A tyrosine, flanked by threonines and a methionine and with several arginines farther out, marks this site on the target, a CopY family transcriptional regulator from Actinomycetota. The binder is a helical miniprotein of 64 residues. All structures and binding outcomes here are computed, not measured.

Target sequence: MGWMEAERRGRGDLKQQVLTLLLASDVPMTPAEVRDAIDADLAYTTVMTVLNRLSGQGLVARRRSGRAYAYTAVVDRAEVTARQMQRLLATGEDRVAVLRQFLGVLSDDDERALIELIGRIDEDDTR

Starting binder: MTEEEALNFGFEAFVQVYGTTGDHFESEDQEERTAKAVMDLALREWQAGIPLSMEAHKAFLRSL

Here is the predicted structure of the unmutated complex.
Amino acid sequence: MGWMEAERRGRGDLKQQVLTLLLASDVPMTPAEVRDAIDADLAYTTVMTVLNRLSGQGLVARRRSGRAYAYTAVVDRAEVTARQMQRLLATGEDRVAVLRQFLGVLSDDDERALIELIGRIDEDDTR
Amino acid sequence: MTEEEALNFGFEAFVQVYGTTGDHFESEDQEERTAKAVMDLALREWQAGIPLSMEAHKAFLRSL
Repeated sequence: MGWMEAERRGRGDLKQQVLTLLLASDVPMTPAEVRDAIDADLAYTTVMTVLNRLSGQGLVARRRSGRAYAYTAVVDRAEVTARQMQRLLATGEDRVAVLRQFLGVLSDDDERALIELIGRIDEDDTR
Repeated sequence: MTEEEALNFGFEAFVQVYGTTGDHFESEDQEERTAKAVMDLALREWQAGIPLSMEAHKAFLRSL
């Protein structure tokens, strides 16, 4: 049963402008930068709510920079898939049990790749 | 803390109470006005030198 999110294409003009801007950007953009690039007369809150909805749809990623956020478009199909997986995990009640079961269904090669990737993250990752 | 950081602090309260889907609102106008109210509260407090409180901002939103 769909909620309102997919129903109104006309309400998406600003959403499309924001997404197009972020897709063309080489760097993450703050809400103020997005506003100024599209239309400096836009209310800051209007831009923030659009970015929030795009983030909820997995189409943009929010990154913390100090006490502010900057946004990038999610363009990599693997990254979009990974964000969908994270949302499924985050809504679960027993996240560790889910992760354990996920490891149990991996191929040996994928399990090795995952262990290696986790090892790199433990080595002084400052992301 | 900068002005934008204060606005973002207020918006974070909005996100924590209402999430990212817009499900709690009848219109985008209503959602925008609600977010603006808590962001403006955070900005006024910051300008006045009042420490910002996430729980106070969430309580403000729930009182609307």

Initially, the binder's first helix meets target Tyr44, Met48, Asn52 and Arg67, while its second runs past Thr45 and Thr46 and reaches Arg11 and Arg53. Each step edits the template, meaning the best binder so far.

## Step 1: Ala35

Following the edit of alanine 35 to glutamine, the predicted complex is less stable. In the second helix, Ala35 only grazes target Thr49, and the variant cannot be placed reliably. There may be too little room for a longer side chain. Alanine stays.

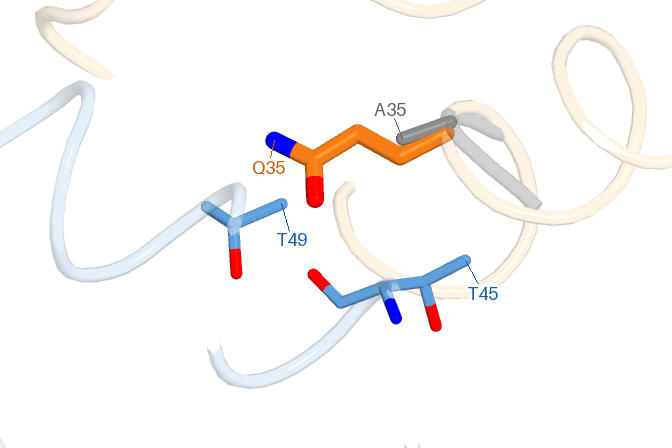
Alanine 35 to glutamine, overlaid on the earlier pose, with the old side chain gray, the new one orange and target Thr45 and Thr49 blue. The close-ups each come from a single predicted structure, whose polar contacts are dashed; only those that persist from model to model count as bonds in the text.

## Step 2: Met1

Changing methionine 1 to isoleucine basically leaves predicted binding where it is. Either residue at this end of the chain just brushes target Arg67, so the template keeps methionine.

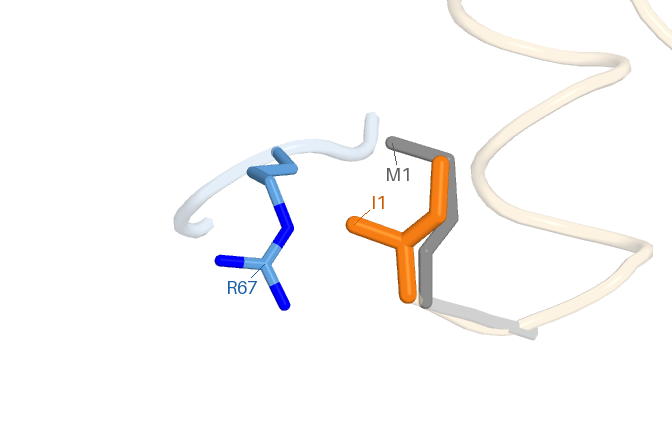
Methionine 1 to isoleucine, beside target Arg67.

## Step 3: Phe11

The phenylalanine 11 to isoleucine variant shows greatly reduced predicted binding. Phe11, in the first helix, rests against target Met48 and Asn52, whereas the variant finds no convincing binding arrangement. A shorter, branched side chain probably cannot replace the ring's broad surface. The edit is dropped.

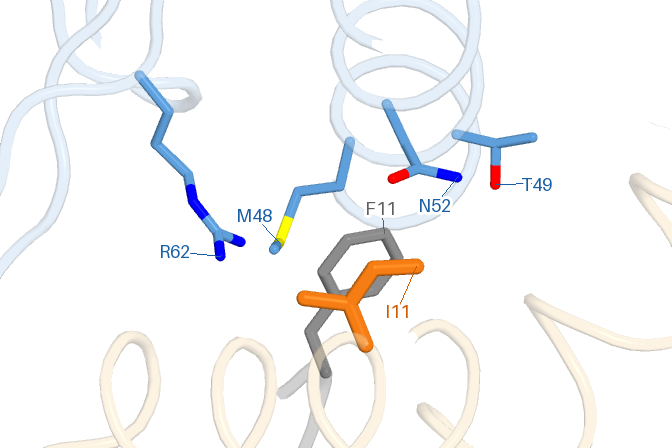
Phenylalanine 11 to isoleucine, with target Met48, Thr49, Asn52 and Arg62.

## Step 4: Glu28

With glutamate 28 changed to aspartate, the modelled complex is more stable. This second-helix residue keeps its salt bridge to target Arg53 and its contact with Arg11, though here it stops packing against Arg53. A shorter acid may hold the charge pair with less loss of flexibility, but the contacts show no clear cause. Asp28 enters the template.

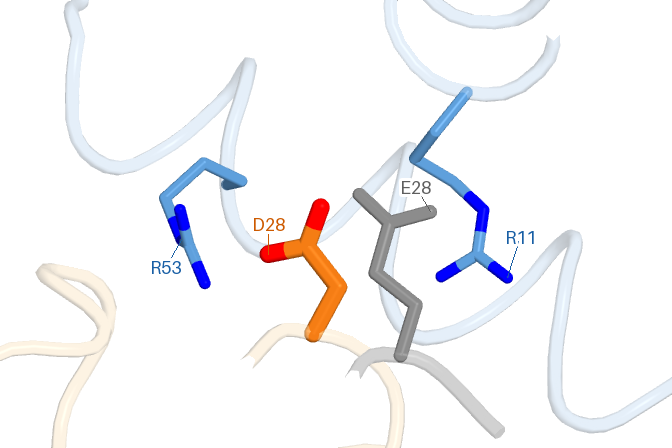
Glutamate 28 to aspartate, with target Arg11 and Arg53.

## Step 5: Asp29 and Glu32

Together, aspartate 29 to glutamate and glutamate 32 to aspartate push predicted binding upward. Beforehand, both second-helix acids pair with target Arg11, and Glu32 also hydrogen-bonds to Thr46 and lies against Thr46 and Thr49. Afterward, Glu29 has no lasting contact, while Asp32 stays on Thr49 and pairs with Arg53.

The binder also shifts. Its Glu4 trades a hydrogen bond to target Tyr44 for a salt bridge to Arg35, and its Leu7 and Asn8 gain packing against Thr45 and Tyr44, respectively. Binder Phe11 leaves target Thr49, and binder Glu12 loses its bridge to Arg62. The benefit may come from this resettling, and neither edit can be credited alone. Both carry forward.

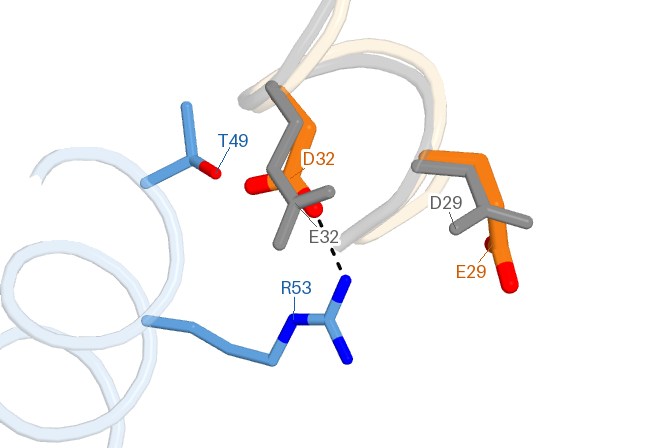
Aspartate 29 to glutamate and glutamate 32 to aspartate, with target Thr49 and Arg53.

## Step 6: Asn8

The asparagine 8 to isoleucine variant is predicted to bind far more weakly. From the first helix, Asn8 nestles among target Tyr44, Arg67 and Ala68, hydrogen-bonding to Tyr44 and the Arg67 backbone. Isoleucine touches Ala68 and Tyr69, but its side chain can make neither bond, which likely explains the loss.

The binder moves too, undoing several changes from step 5: its Glu4 loses target Arg35, and its Leu7 loses Thr45. Binder Phe11 also parts from Tyr69. Asn8 stays.

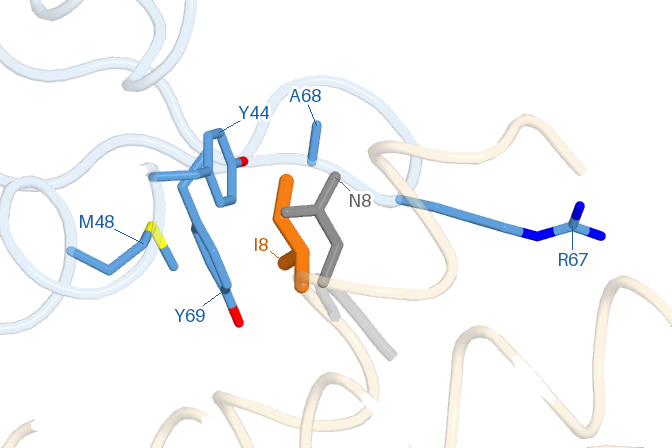
Asparagine 8 to isoleucine, with target Tyr44, Met48, Arg67, Ala68 and Tyr69.

## Step 7: Phe11

After the edit of phenylalanine 11 to tyrosine, the computed complex is much less stable. Phe11 now sits against target Met48, Asn52 and Tyr69, while the variant has no dependable placement. The added hydroxyl may crowd this spot or be buried without a partner, so a ring alone seems insufficient. Phenylalanine is retained.

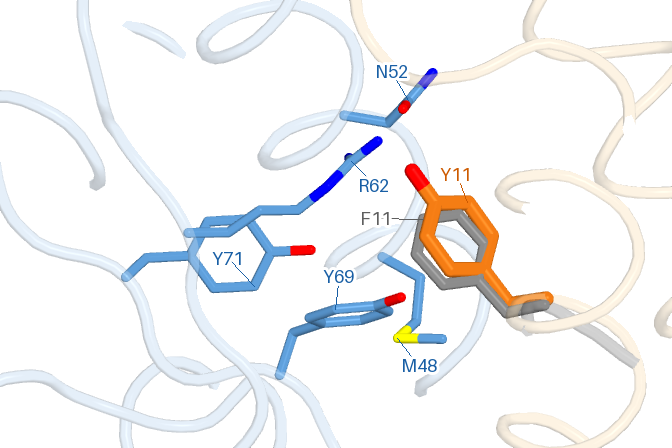
Phenylalanine 11 to tyrosine, overlaid on the earlier pose, with target Met48, Asn52, Arg62, Tyr69 and Tyr71.

## Step 8: Lys36

Changing lysine 36 to leucine moves predicted binding upward. Both side chains reach from the second helix to target Thr45 and Thr49. Since the partners are the same, leucine plausibly suits the threonine methyl groups better, and it removes a positive charge facing an arginine-rich site. Leu36 joins the template.

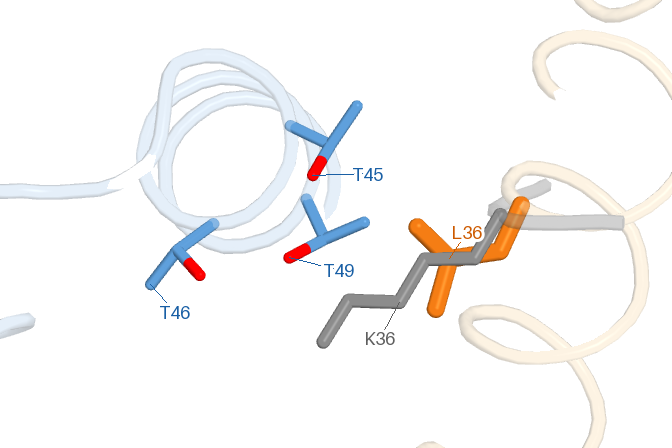
Lysine 36 to leucine, with target Thr45, Thr46 and Thr49.

## Step 9: Thr21

The threonine 21 to asparagine variant shows essentially unchanged predicted binding. Thr21, late in the first helix, skims target Ala90. In the variant, binder Asn21 and Asp23 both lean on target Thr91, but these peripheral contacts apparently add little. The edit is not kept.

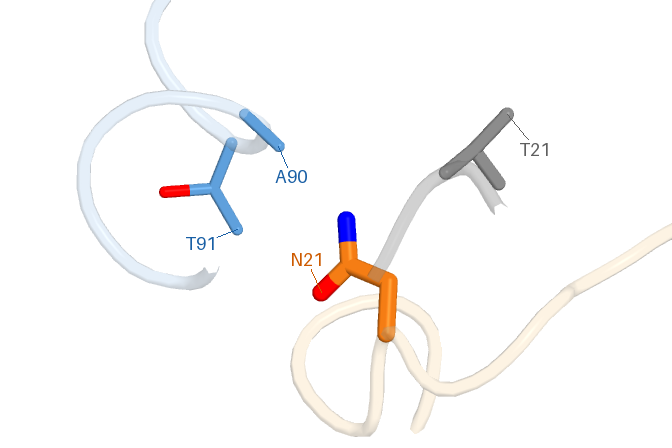
Threonine 21 to asparagine, with target Ala90 and Thr91.

## Step 10: Glu12

Following the edit of glutamate 12 to isoleucine, the modelled complex is about equally stable. Glu12, in the first helix, forms a salt bridge to target Arg64 and a hydrogen bond to Tyr69. Isoleucine loses these but still lies against both residues, so nonpolar contact may compensate. Glu12 remains.

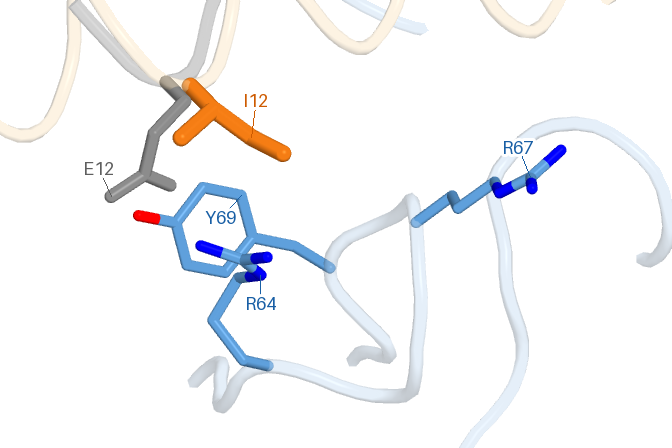
Glutamate 12 to isoleucine, with target Arg64, Arg67 and Tyr69.

## Step 11: Asp23

Basically, aspartate 23 to serine moves predicted binding neither up nor down. This loop position exchanges a glancing contact with target Ala90 for one with Thr91, and neither seems to matter. The template is unchanged.

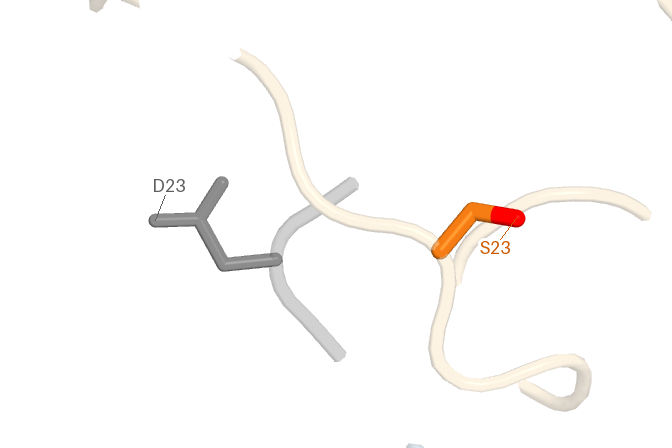
Aspartate 23 to serine, with no target residue near enough to draw.

## Step 12: Asp32

The aspartate 32 to leucine variant shows sharply reduced binding in the prediction. In the current template, Asp32 bridges both target Arg11 and Arg53 while resting on Thr49. With leucine, the binder's position becomes uncertain, probably because a hydrocarbon cannot pair with either arginine. Aspartate stays.

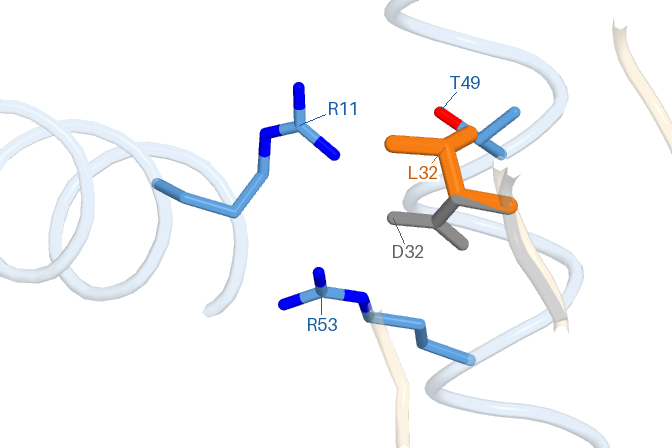
Aspartate 32 to leucine, overlaid on the earlier pose, with target Arg11, Thr49 and Arg53.

## Step 13: Asp23

With aspartate 23 changed to glycine, the predicted complex is about as stable as before. The loop brushes target Thr91 instead of Ala90. Elsewhere, binder Glu5 loses its salt bridge to target Arg67 at no evident cost. Glycine is not adopted.

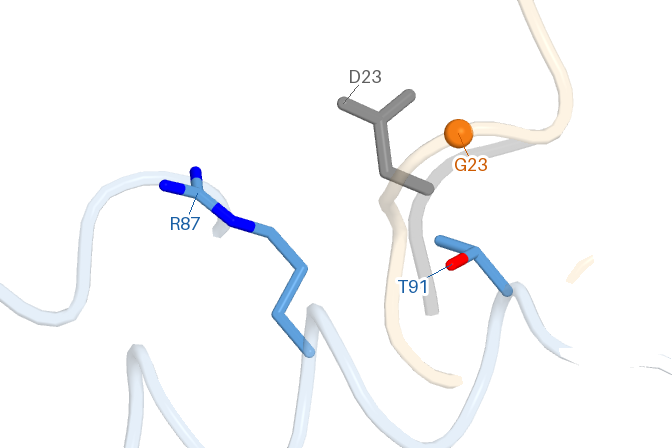
Aspartate 23 to glycine, with target Arg87 and Thr91.

## Step 14: Asp23

Changing aspartate 23 to lysine leaves computed binding roughly level. The faint touch on target Ala90 disappears, and lysine finds no regular partner. Tolerance of a reversed charge suggests that this position lies outside the working interface. The template keeps Asp23.

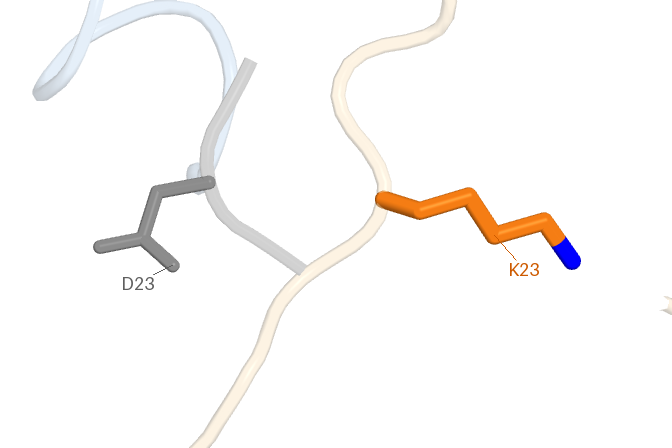
Aspartate 23 to lysine, with no target residue close enough to show.

## Step 15: Glu12 and Glu55

The variant combining glutamate 12 to aspartate with glutamate 55 to aspartate shows about the same predicted binding. Asp12 preserves the salt bridge to target Arg64 and the hydrogen bond and packing with Tyr69, giving up only the packing against Arg64. Position 55, in the third helix, has no persistent target contact in either form. Neither edit carries forward.

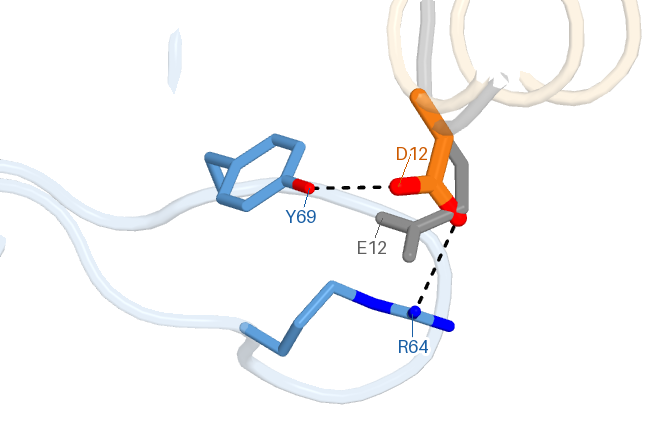
Glutamate 12 to aspartate, with target Arg64 and Tyr69.

## Step 16: Thr21 and Asp32

Following threonine 21 to isoleucine and aspartate 32 to glutamate, the modelled complex is far less stable. Position 21 grazes target Arg87 and Leu88 in place of Ala90. Glu32 keeps both arginine bridges and the Thr49 contact, and even adds a hydrogen bond to Thr49. The contacts therefore do not explain the loss. A poorer fit for the longer acid would agree with step 5, but neither step isolates that edit. Both edits are dropped.

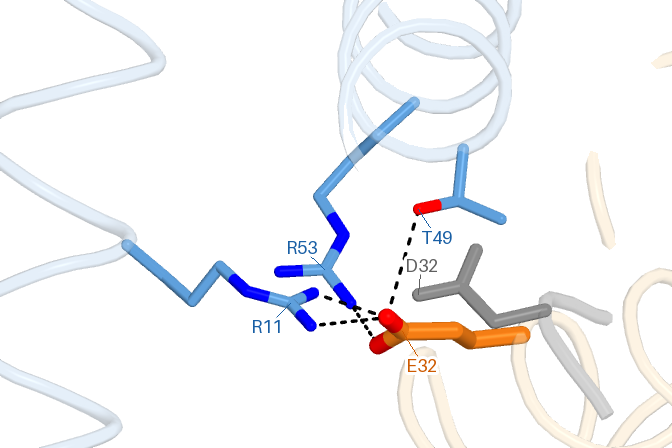
Aspartate 32 to glutamate, with target Arg11, Thr49 and Arg53.

## Step 17: Asn8 and Asp23

Asparagine 8 to serine, paired with aspartate 23 to leucine, pushes predicted binding downward. Ser8 still hydrogen-bonds to target Tyr44 and touches Ala68, but loses the Arg67 backbone bond and the packing against Tyr44 and Arg67. Leu23 gives up the light touch on Ala90. Given the loop's earlier tolerance, serine's shorter reach is the likelier cause, though it is not tested alone. The template stands.

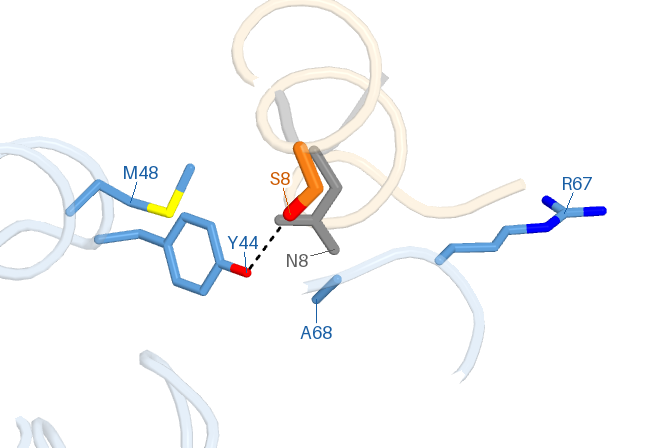
Asparagine 8 to serine, with target Tyr44, Met48, Arg67 and Ala68.

## The resulting design

The best design is the template from step 8, carrying glutamate 28 to aspartate, aspartate 29 to glutamate, glutamate 32 to aspartate and lysine 36 to leucine. It is predicted to bind far better than the start, with a confidently modelled interface.

Final binder: MTEEEALNFGFEAFVQVYGTTGDHFESDEQEDRTALAVMDLALREWQAGIPLSMEAHKAFLRSL

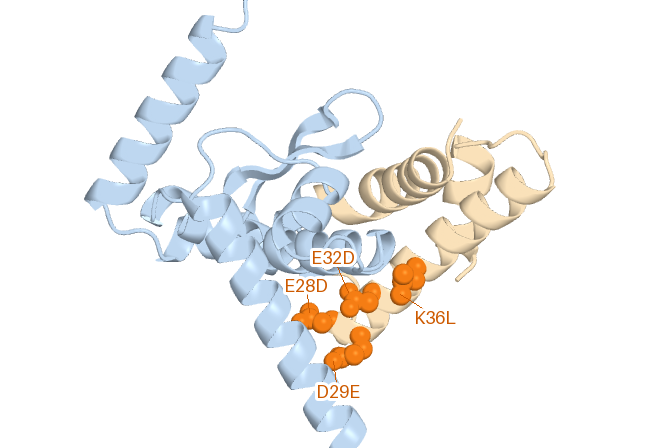
The final complex, with the target pale blue, the binder pale orange and side chains that differ from the start as orange spheres.

## What this target wants

On the binder's first helix, the predictions favor asparagine at 8, bonding to target Tyr44 and the Arg67 backbone, and phenylalanine at 11, against Met48, Asn52 and Tyr69. On the second, they favor short acids at 28 and 32 near target Arg11 and Arg53, a small residue at 35, and leucine at 36 over Thr45 and Thr49. Binder Leu7, Val15 and Met39 add nonpolar contact but are untested.

Binder positions 1, 12 and 23 tolerate the single edits tried, with no predicted gain. The changes to avoid are losing the amide at 8, replacing or hydroxylating the ring at 11, putting glutamine at 35, and removing the charge at 32 or, less certainly, lengthening that acid.